Q: What surface does this nanobody cover?

A: A mostly helical face of ribonuclease VapC from Actinomycetes, where hydrophobic side chains lie among charged ones.

Q: The target sequence is: MIYLLDTSGLVRLLRDPKLQSAWHDAIDAGAIASCYVQRTEFLYNARNRREYDEIAEMFSDLYPDAAVPKNAGRWVSAVQHRMAQAGEHRRASAVHLVIAATAAHHGLTVLHDDADYSTVARHASDLNEHNIHDVV

The starting nanobody is: EVQLVESGGGLVQPGRSLTLSCAASGFTSNTNFMGWYRQAPGKQRELVAAIVLIYEVYADSVKGRFTISRDNAKNSIYLQMNSLRPEDTALYYCARLPYPQIYQPAAYWGQGTQVTVSS

Structure prediction before any mutation:
């Protein structure tokens, strides 16, 4: 596993043919993980049981689990405090910070289309983030 | 075996409307990855509209004029085509989108239904 998926990155993979093609090998290799907080956030959007089950199967098939660490709250609180000292704490939601904490814990890079992760990374030297449009 | 049956094509005047229908049967039992493609004479087949899980996706040339919809109980999708233009003249195909390589060549195609927009 190399990356941890943010919902903003997943939306691009579902709606952008060029990005889906460009990231296909990483998806197929299991290099892009997901955590339960991101999955729950996305699954909320299912309008019925059939959509819910199809989305759950997608995560099970394509995006290996990265466990949210027991001590994520410490990391989140420390980073949010540093962001507040710079007047930027409102730039990251709780979900952003938990995803970032999970990525930092596992040495994964957050894969996203949300500039708020670059803001978080300015306050967390152990966080790597990658905009999904910058294809490697 | 997957079967996709399109209907609703025809000859219409510019500015008029048509509704295309596609019924799916066989292995595919849901509409979460289905769409409409079209091919005009001498042109490449192009995506018109698709259902991708919770999203409806449209080509720029049809956005605001065409609406894709689904009826999960009938395992069917529809394309409402309003304000038709001569440039919309094409053979319209229903397709099951491949997964996870969405927007690659479709795994299953219908036979197509002709739409002709002419004065």
């Amino acid at each position: 596993m190399i990356y941890l998926l943010d919902t903003s990155g997943l939306v691009r993979l579902l709606r952008d043919p060029k990005l889906q093609s460009a990231w296909h090998d990483a998806i197929d290799a299991g290099a892009i993980a997901s955590c339960y907080v991101q999955r729950t956030e996305f699954l909320y959007n299912a309008r019925n049981r059939r959509e819910y089950d199809e989305i759950a199967e997608m995560f099970s098939d394509l995006y290996p689990d990265a466990a949210v660490p027991k001590n994520a709250g410490r990391w989140v609180s420390a980073v949010q405090h540093r962001m507040a000292q710079a007047g930027e704490h409102r730039r990251a939601s709780a979900v952003h910070l938990v995803i970032a904490a999970t990525a930092a814990h596992h040495g994964l890079t957050v894969l996203h289309d949300d500039a708020d992760y670059s803001t978080v990374a300015r306050h967390a030297s152990d966080l790597n983030e990658h905009n999904i449009h910058d294809v490697v | 075996e997957v079967q996709l049956v399109e209907s609703g094509g025809g000859l219409v005047q510019p500015g008029r409307s048509l509704t295309l229908s596609c019924a799916a049967s066989g292995f595919t039992s849901n509409t979460n990855f289905m769409g409409w493609y079209r091919q005009a004479p001498g042109k490449q087949r192009e995506l018109v509209a698709a259902i991708v899980l919770i999203y409806e996706v449209y080509a720029d040339s049809v956005k605001g004029r065409f609406t894709i919809s689904r009826d999960n109980a009938k395992n069917s999708i529809y394309l409402q085509m309003n304000s038709l233009r001569p440039e919309d003249t094409a053979l319209y195909y229903c397709a099951r989108l491949p997964y996870p390589q969405i927007y690659q060549p479709a795994a299953y195609w219908g036979q197509g239904t002709q739409v002709t927009v002419s004065s």

How should I read the results?

A: Structures and binding effects alike are a prediction model's presumably sensible guesses, not measurements. Numbering is sequential along each chain, not an antibody scheme. Edited residues are the binder's, and their contact partners are the target's. Each mutant is compared with the parent sequence, the best design so far.

Q: What does Y99F+P100Y do in CDR3?

A: Y99 grazes M58 and L62; P100 rests on L62, its backbone hydrogen-bonded to Q20. The mutant underperforms in silico. F99 meets E54, E57 and M58, and Y100 adds M58, but binder Y103 loses its hydrogen bond to L14's backbone. Perhaps the added bulk shifts the loop.

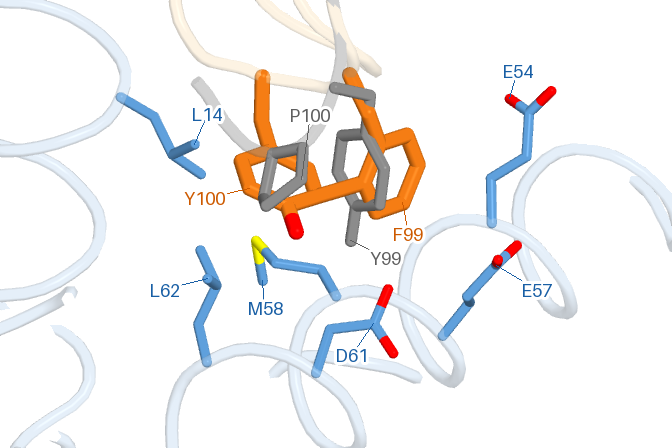
Y99F+P100Y near E54, M58 and L62, with old side chains gray, new ones orange and target residues blue. Each close-up shows one of several predicted models, with close polar atoms joined by dashes; a bond that most other predictions lack is treated as absent in the text.

Q: And N30S+Y55D+Q101L?

A: CDR1's N30 brushes R50 and E54, CDR2's Y55 lies against V11, L14, R15 and F42, and Q101 hydrogen-bonds to H24. The combination is predicted to be very harmful. No reliable pose emerges, possibly because aspartate brings charge into a largely hydrophobic patch.

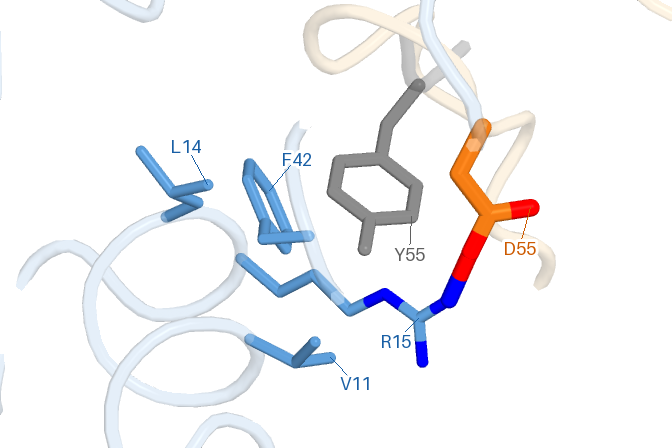
Y55D beside target V11, L14, R15 and F42.

Q: What about I54H+Q104H?

A: I54 contacts F42, N45 and E51; Q104 skims S21. The pair is predicted to be harmless but no improvement, so the parent sequence stays. H54 meets R47 and hydrogen-bonds to E51, H104 finds no steady partner, and binder R70 loses its E51 salt bridge. Gains and losses may cancel.

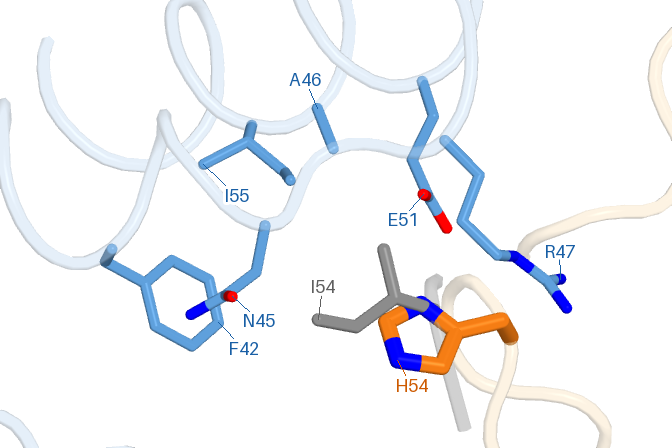
I54H among target F42, N45, R47 and E51.

Q: Y99I+P100T+Y103W?

A: Y99 and P100 sit by L62, while Y103 touches D16 and P17 and bonds to L14's backbone. This mutant greatly underperforms in silico. Without a dependable pose, contacts cannot explain why.

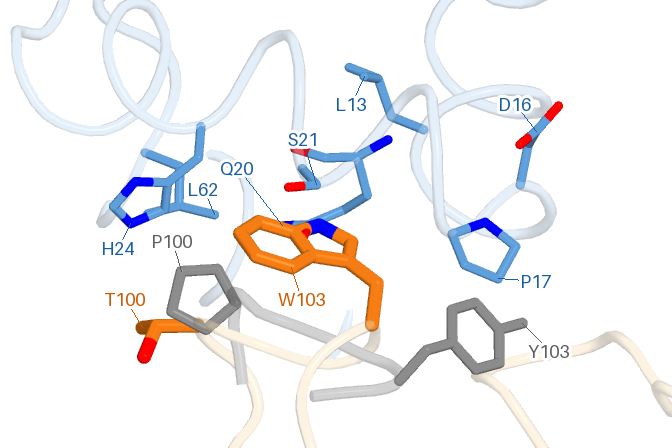
P100T and Y103W overlaid on the earlier pose, near target P17, Q20 and L62.

Q: How does L53K+I54L+Y55E fare?

A: L53 nestles against L14, I55 and M58, and both I54 and Y55 touch F42. These edits are predicted to be severely harmful. The binder's placement becomes uncertain; two new charges probably suit this oily surface poorly.

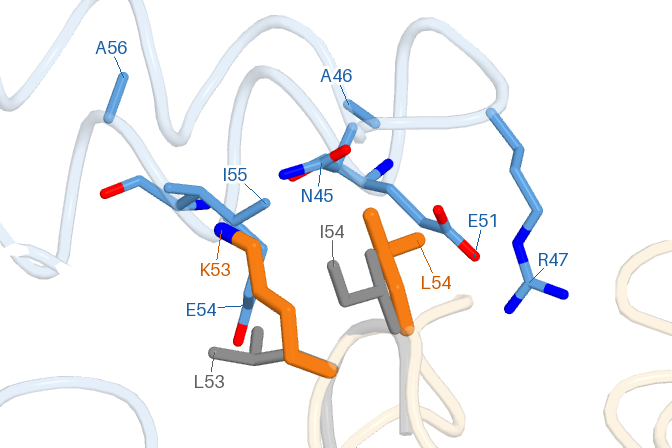
L53K and I54L overlaid on the earlier pose, near target N45, E51 and I55.

Q: And N32H+I54T+Y55W?

A: N32 leans on E54, while I54 and Y55 share F42. In silico, the mutant underperforms badly, with no trustworthy pose. Threonine may be too polar or tryptophan too large, but no edit is isolated.

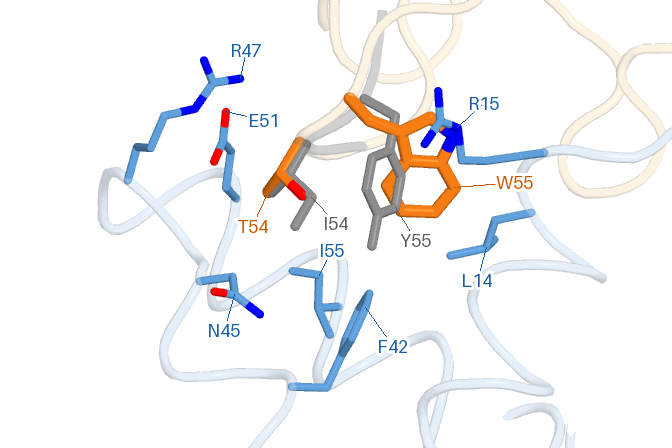
I54T and Y55W overlaid on the earlier pose, near target L14, F42 and N45.

Q: What about I54M+I102F?

A: I54 contacts F42, N45 and E51; CDR3's I102 scarcely reaches L14 and Q20. The mutant greatly outperforms in silico and becomes the parent sequence. M54 keeps F42 and N45, F102 settles onto L14, and binder Y99 gains a hydrogen bond to D61. Flexible methionine may fit better, and the ring may fill a gap; their contributions cannot be separated.

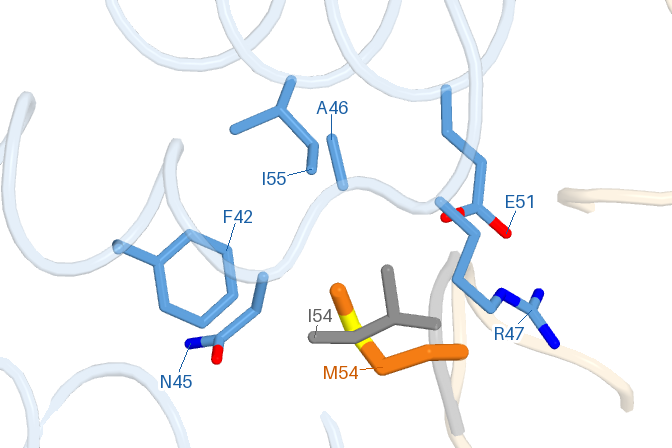
I54M beside target F42, N45 and E51.

Q: N30H+Q101N+Y103Q?

A: N30 brushes R50 and E54, Q101 bonds to H24, and Y103 bonds to L14 while covering P17 and Q20. The set is predicted to be harmful. H30 has no steady partner, N101 touches H24 without the hydrogen bond, and Q103 moves to S21. Losing those bonds and the ring plausibly costs.

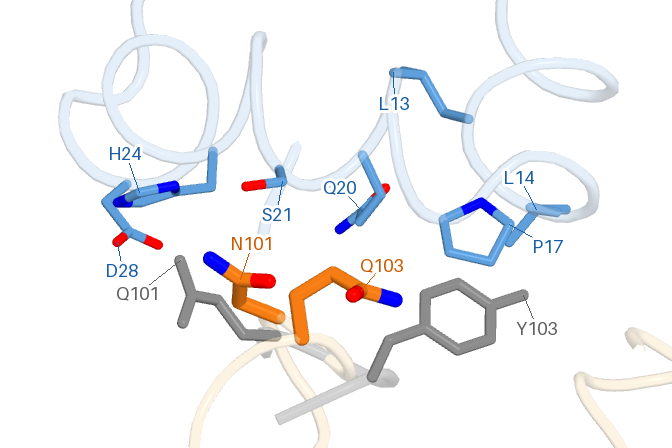
Q101N and Y103Q near target P17, S21 and H24.

Q: What does N32K+Y103W do?

A: N32 hydrogen-bonds to E54; Y103 contacts L14, P17 and Q20. This pair underperforms in silico. K32 gains a salt bridge to E57, but W103 only skims S21, suggesting the larger ring fits poorly against P17.

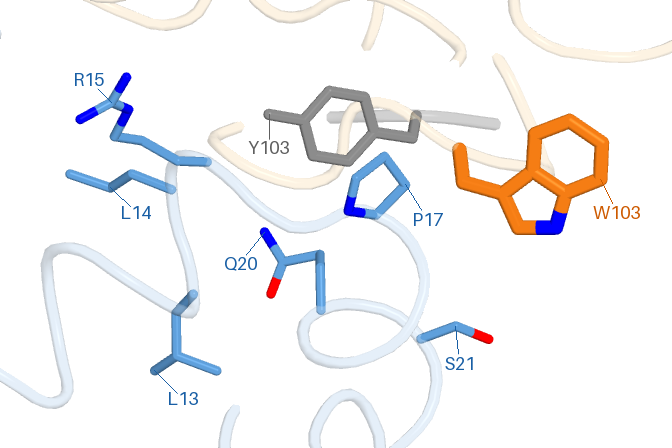
Y103W near target P17, Q20 and S21.

Q: And L53N+Y55I?

A: L53 touches L14 and I55; Y55 covers V11, L14 and R15. The change is predicted to be very harmful, leaving no convincing pose. A polar asparagine and a missing ring may both erode hydrophobic packing.

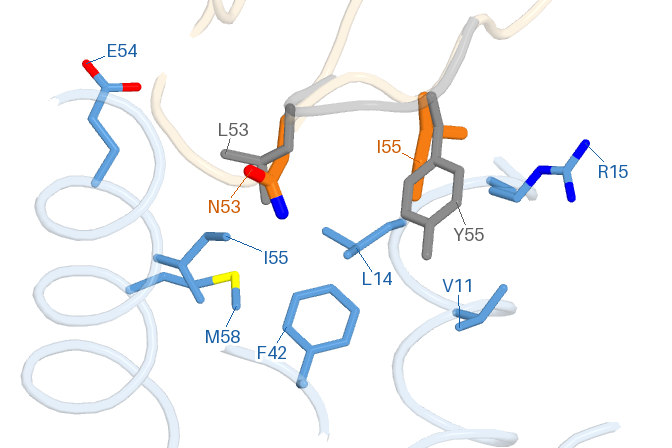
L53N+Y55I overlaid on the earlier pose, near target V11, L14 and I55.

Q: F33D+V57Y?

A: CDR1's F33 rests on E54, and CDR2's V57 on R15 and P17. The mutant underperforms by a wide margin in silico. Its pose is unresolved, though repulsion between the new aspartate and target E54 is plausible.

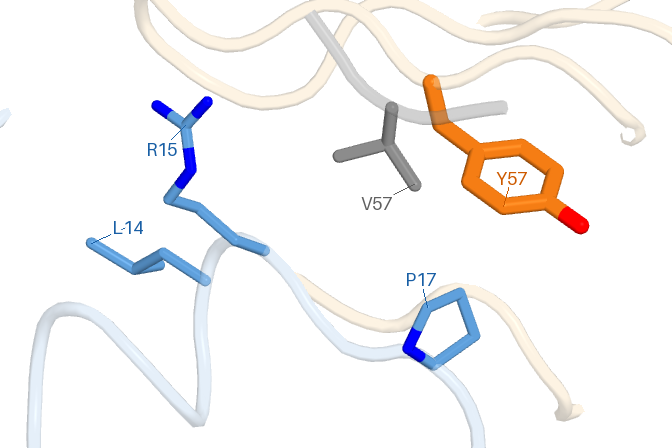
V57Y beside target L14, R15 and P17.

Q: What about N30S+Y55D?

A: N30 grazes R50 and E54; Y55 covers V11, L14 and R15. Even without Q101L, these edits are predicted to be highly harmful. Again no reliable pose forms, and replacing the well-packed tyrosine is the likelier cause.

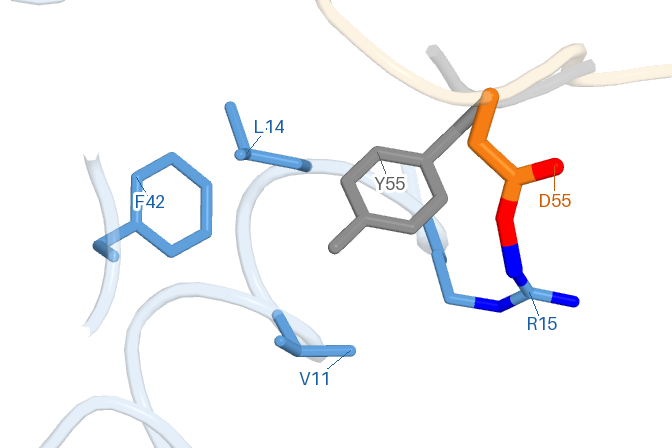
Y55D near target V11, L14 and R15.

Q: Y55Q+Y103M?

A: Both tyrosines contact L14, with Y55 also on V11 and R15, and Y103 on P17 and Q20. In silico, this mutant underperforms heavily and cannot be placed with confidence. Flexible chains may be poor substitutes for flat rings.

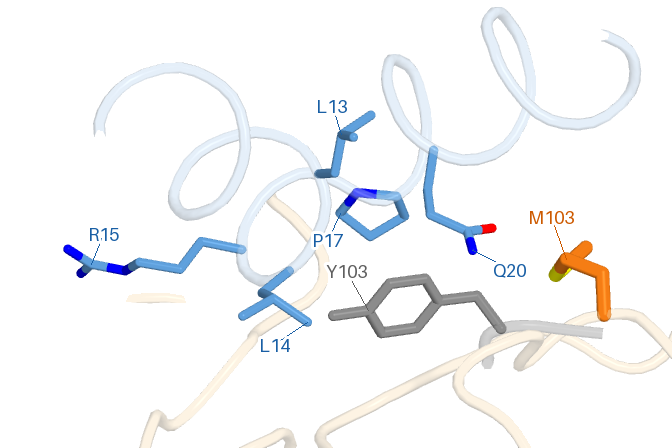
Y103M overlaid on the earlier pose, near target L14, P17 and Q20.

Q: How does Y99S+P100G fare?

A: Y99 hydrogen-bonds to D61, P100's backbone to Q20, and both touch L62. The pair is predicted to be helpful and is carried forward. S99 contacts M58 and L62, G100 keeps the Q20 bond, and binder Q101 shifts from H24 to L62. Smaller residues may let the loop settle more comfortably.

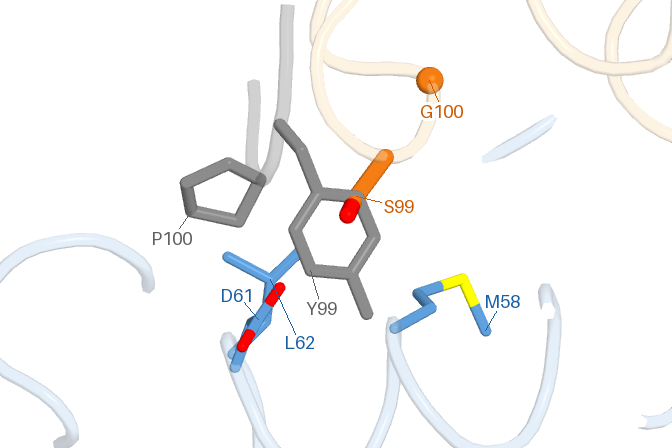
Y99S+P100G near target M58, D61 and L62, with the old binder overlaid on the new pose.

Q: And N30S+Q101S?

A: N30 brushes R50 and E54; Q101 now leans on L62. The mutant underperforms in silico. S30 gains a hydrogen bond to E54, but S101 hardly reaches Q20 and H24, so lost packing against L62 may outweigh that gain.

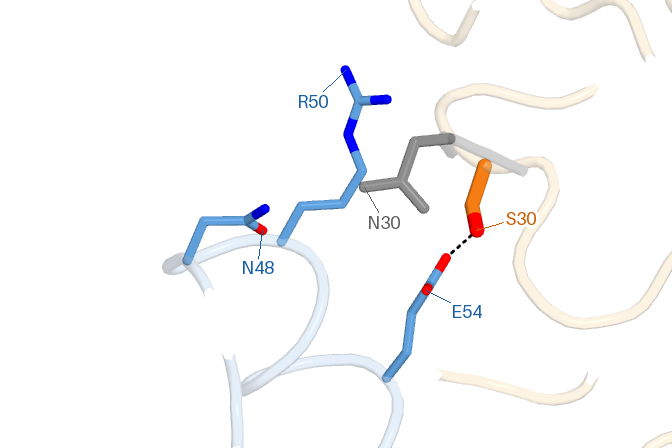
N30S near target N48, R50 and E54.

Q: What about F33L+V57F+Y103F?

A: F33 now only grazes E54, V57 touches R15 and P17, and Y103 covers P17 and S21. The trio is predicted to be helpful and joins the parent sequence. L33 rests against E54, F57 against P17, and F103 keeps P17 and S21. Two rings around the proline may pack well, though no edit earns the credit alone.

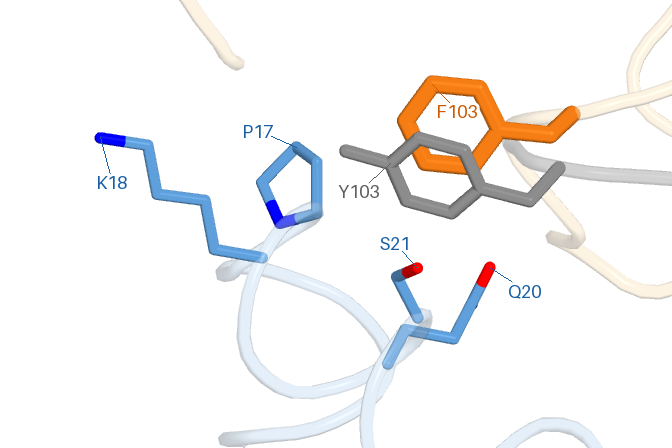
Y103F beside target P17, Q20 and S21.

Q: Which design is best overall?

A: The one carrying F33L+I54M+V57F+Y99S+P100G+I102F+Y103F. It far outperforms the start in silico, with a confidently predicted interface.

Its sequence is: EVQLVESGGGLVQPGRSLTLSCAASGFTSNTNLMGWYRQAPGKQRELVAAIVLMYEFYADSVKGRFTISRDNAKNSIYLQMNSLRPEDTALYYCARLPSGQFFQPAAYWGQGTQVTVSS

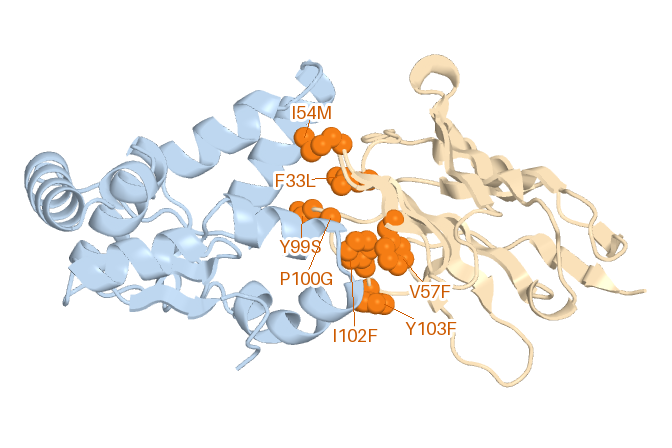
The final complex, with the target pale blue, the binder pale orange and side chains differing from the start as orange spheres.

Q: What does this target want from a binder?

A: The predictions favor a hydrophobic CDR2: binder L53 on target I55, M54 on F42 and N45, and Y55 on V11, L14 and R15. They also favor aromatic binder residues at 57, 102 and 103 around target P17. In CDR3, they prefer small residues at 99 and 100, a backbone bond to target Q20, and glutamine at 101. In CDR1, uncharged N30, N32 and L33 meet target E54, the asparagines through hydrogen bonds.

They disfavor mutants with charged or polar residues at binder 53, aspartate at 33, or tryptophan or nonaromatic residues at 103. Every mutant replacing Y55 greatly underperforms in silico. Since all edits come in combinations, each single-position preference remains an inference.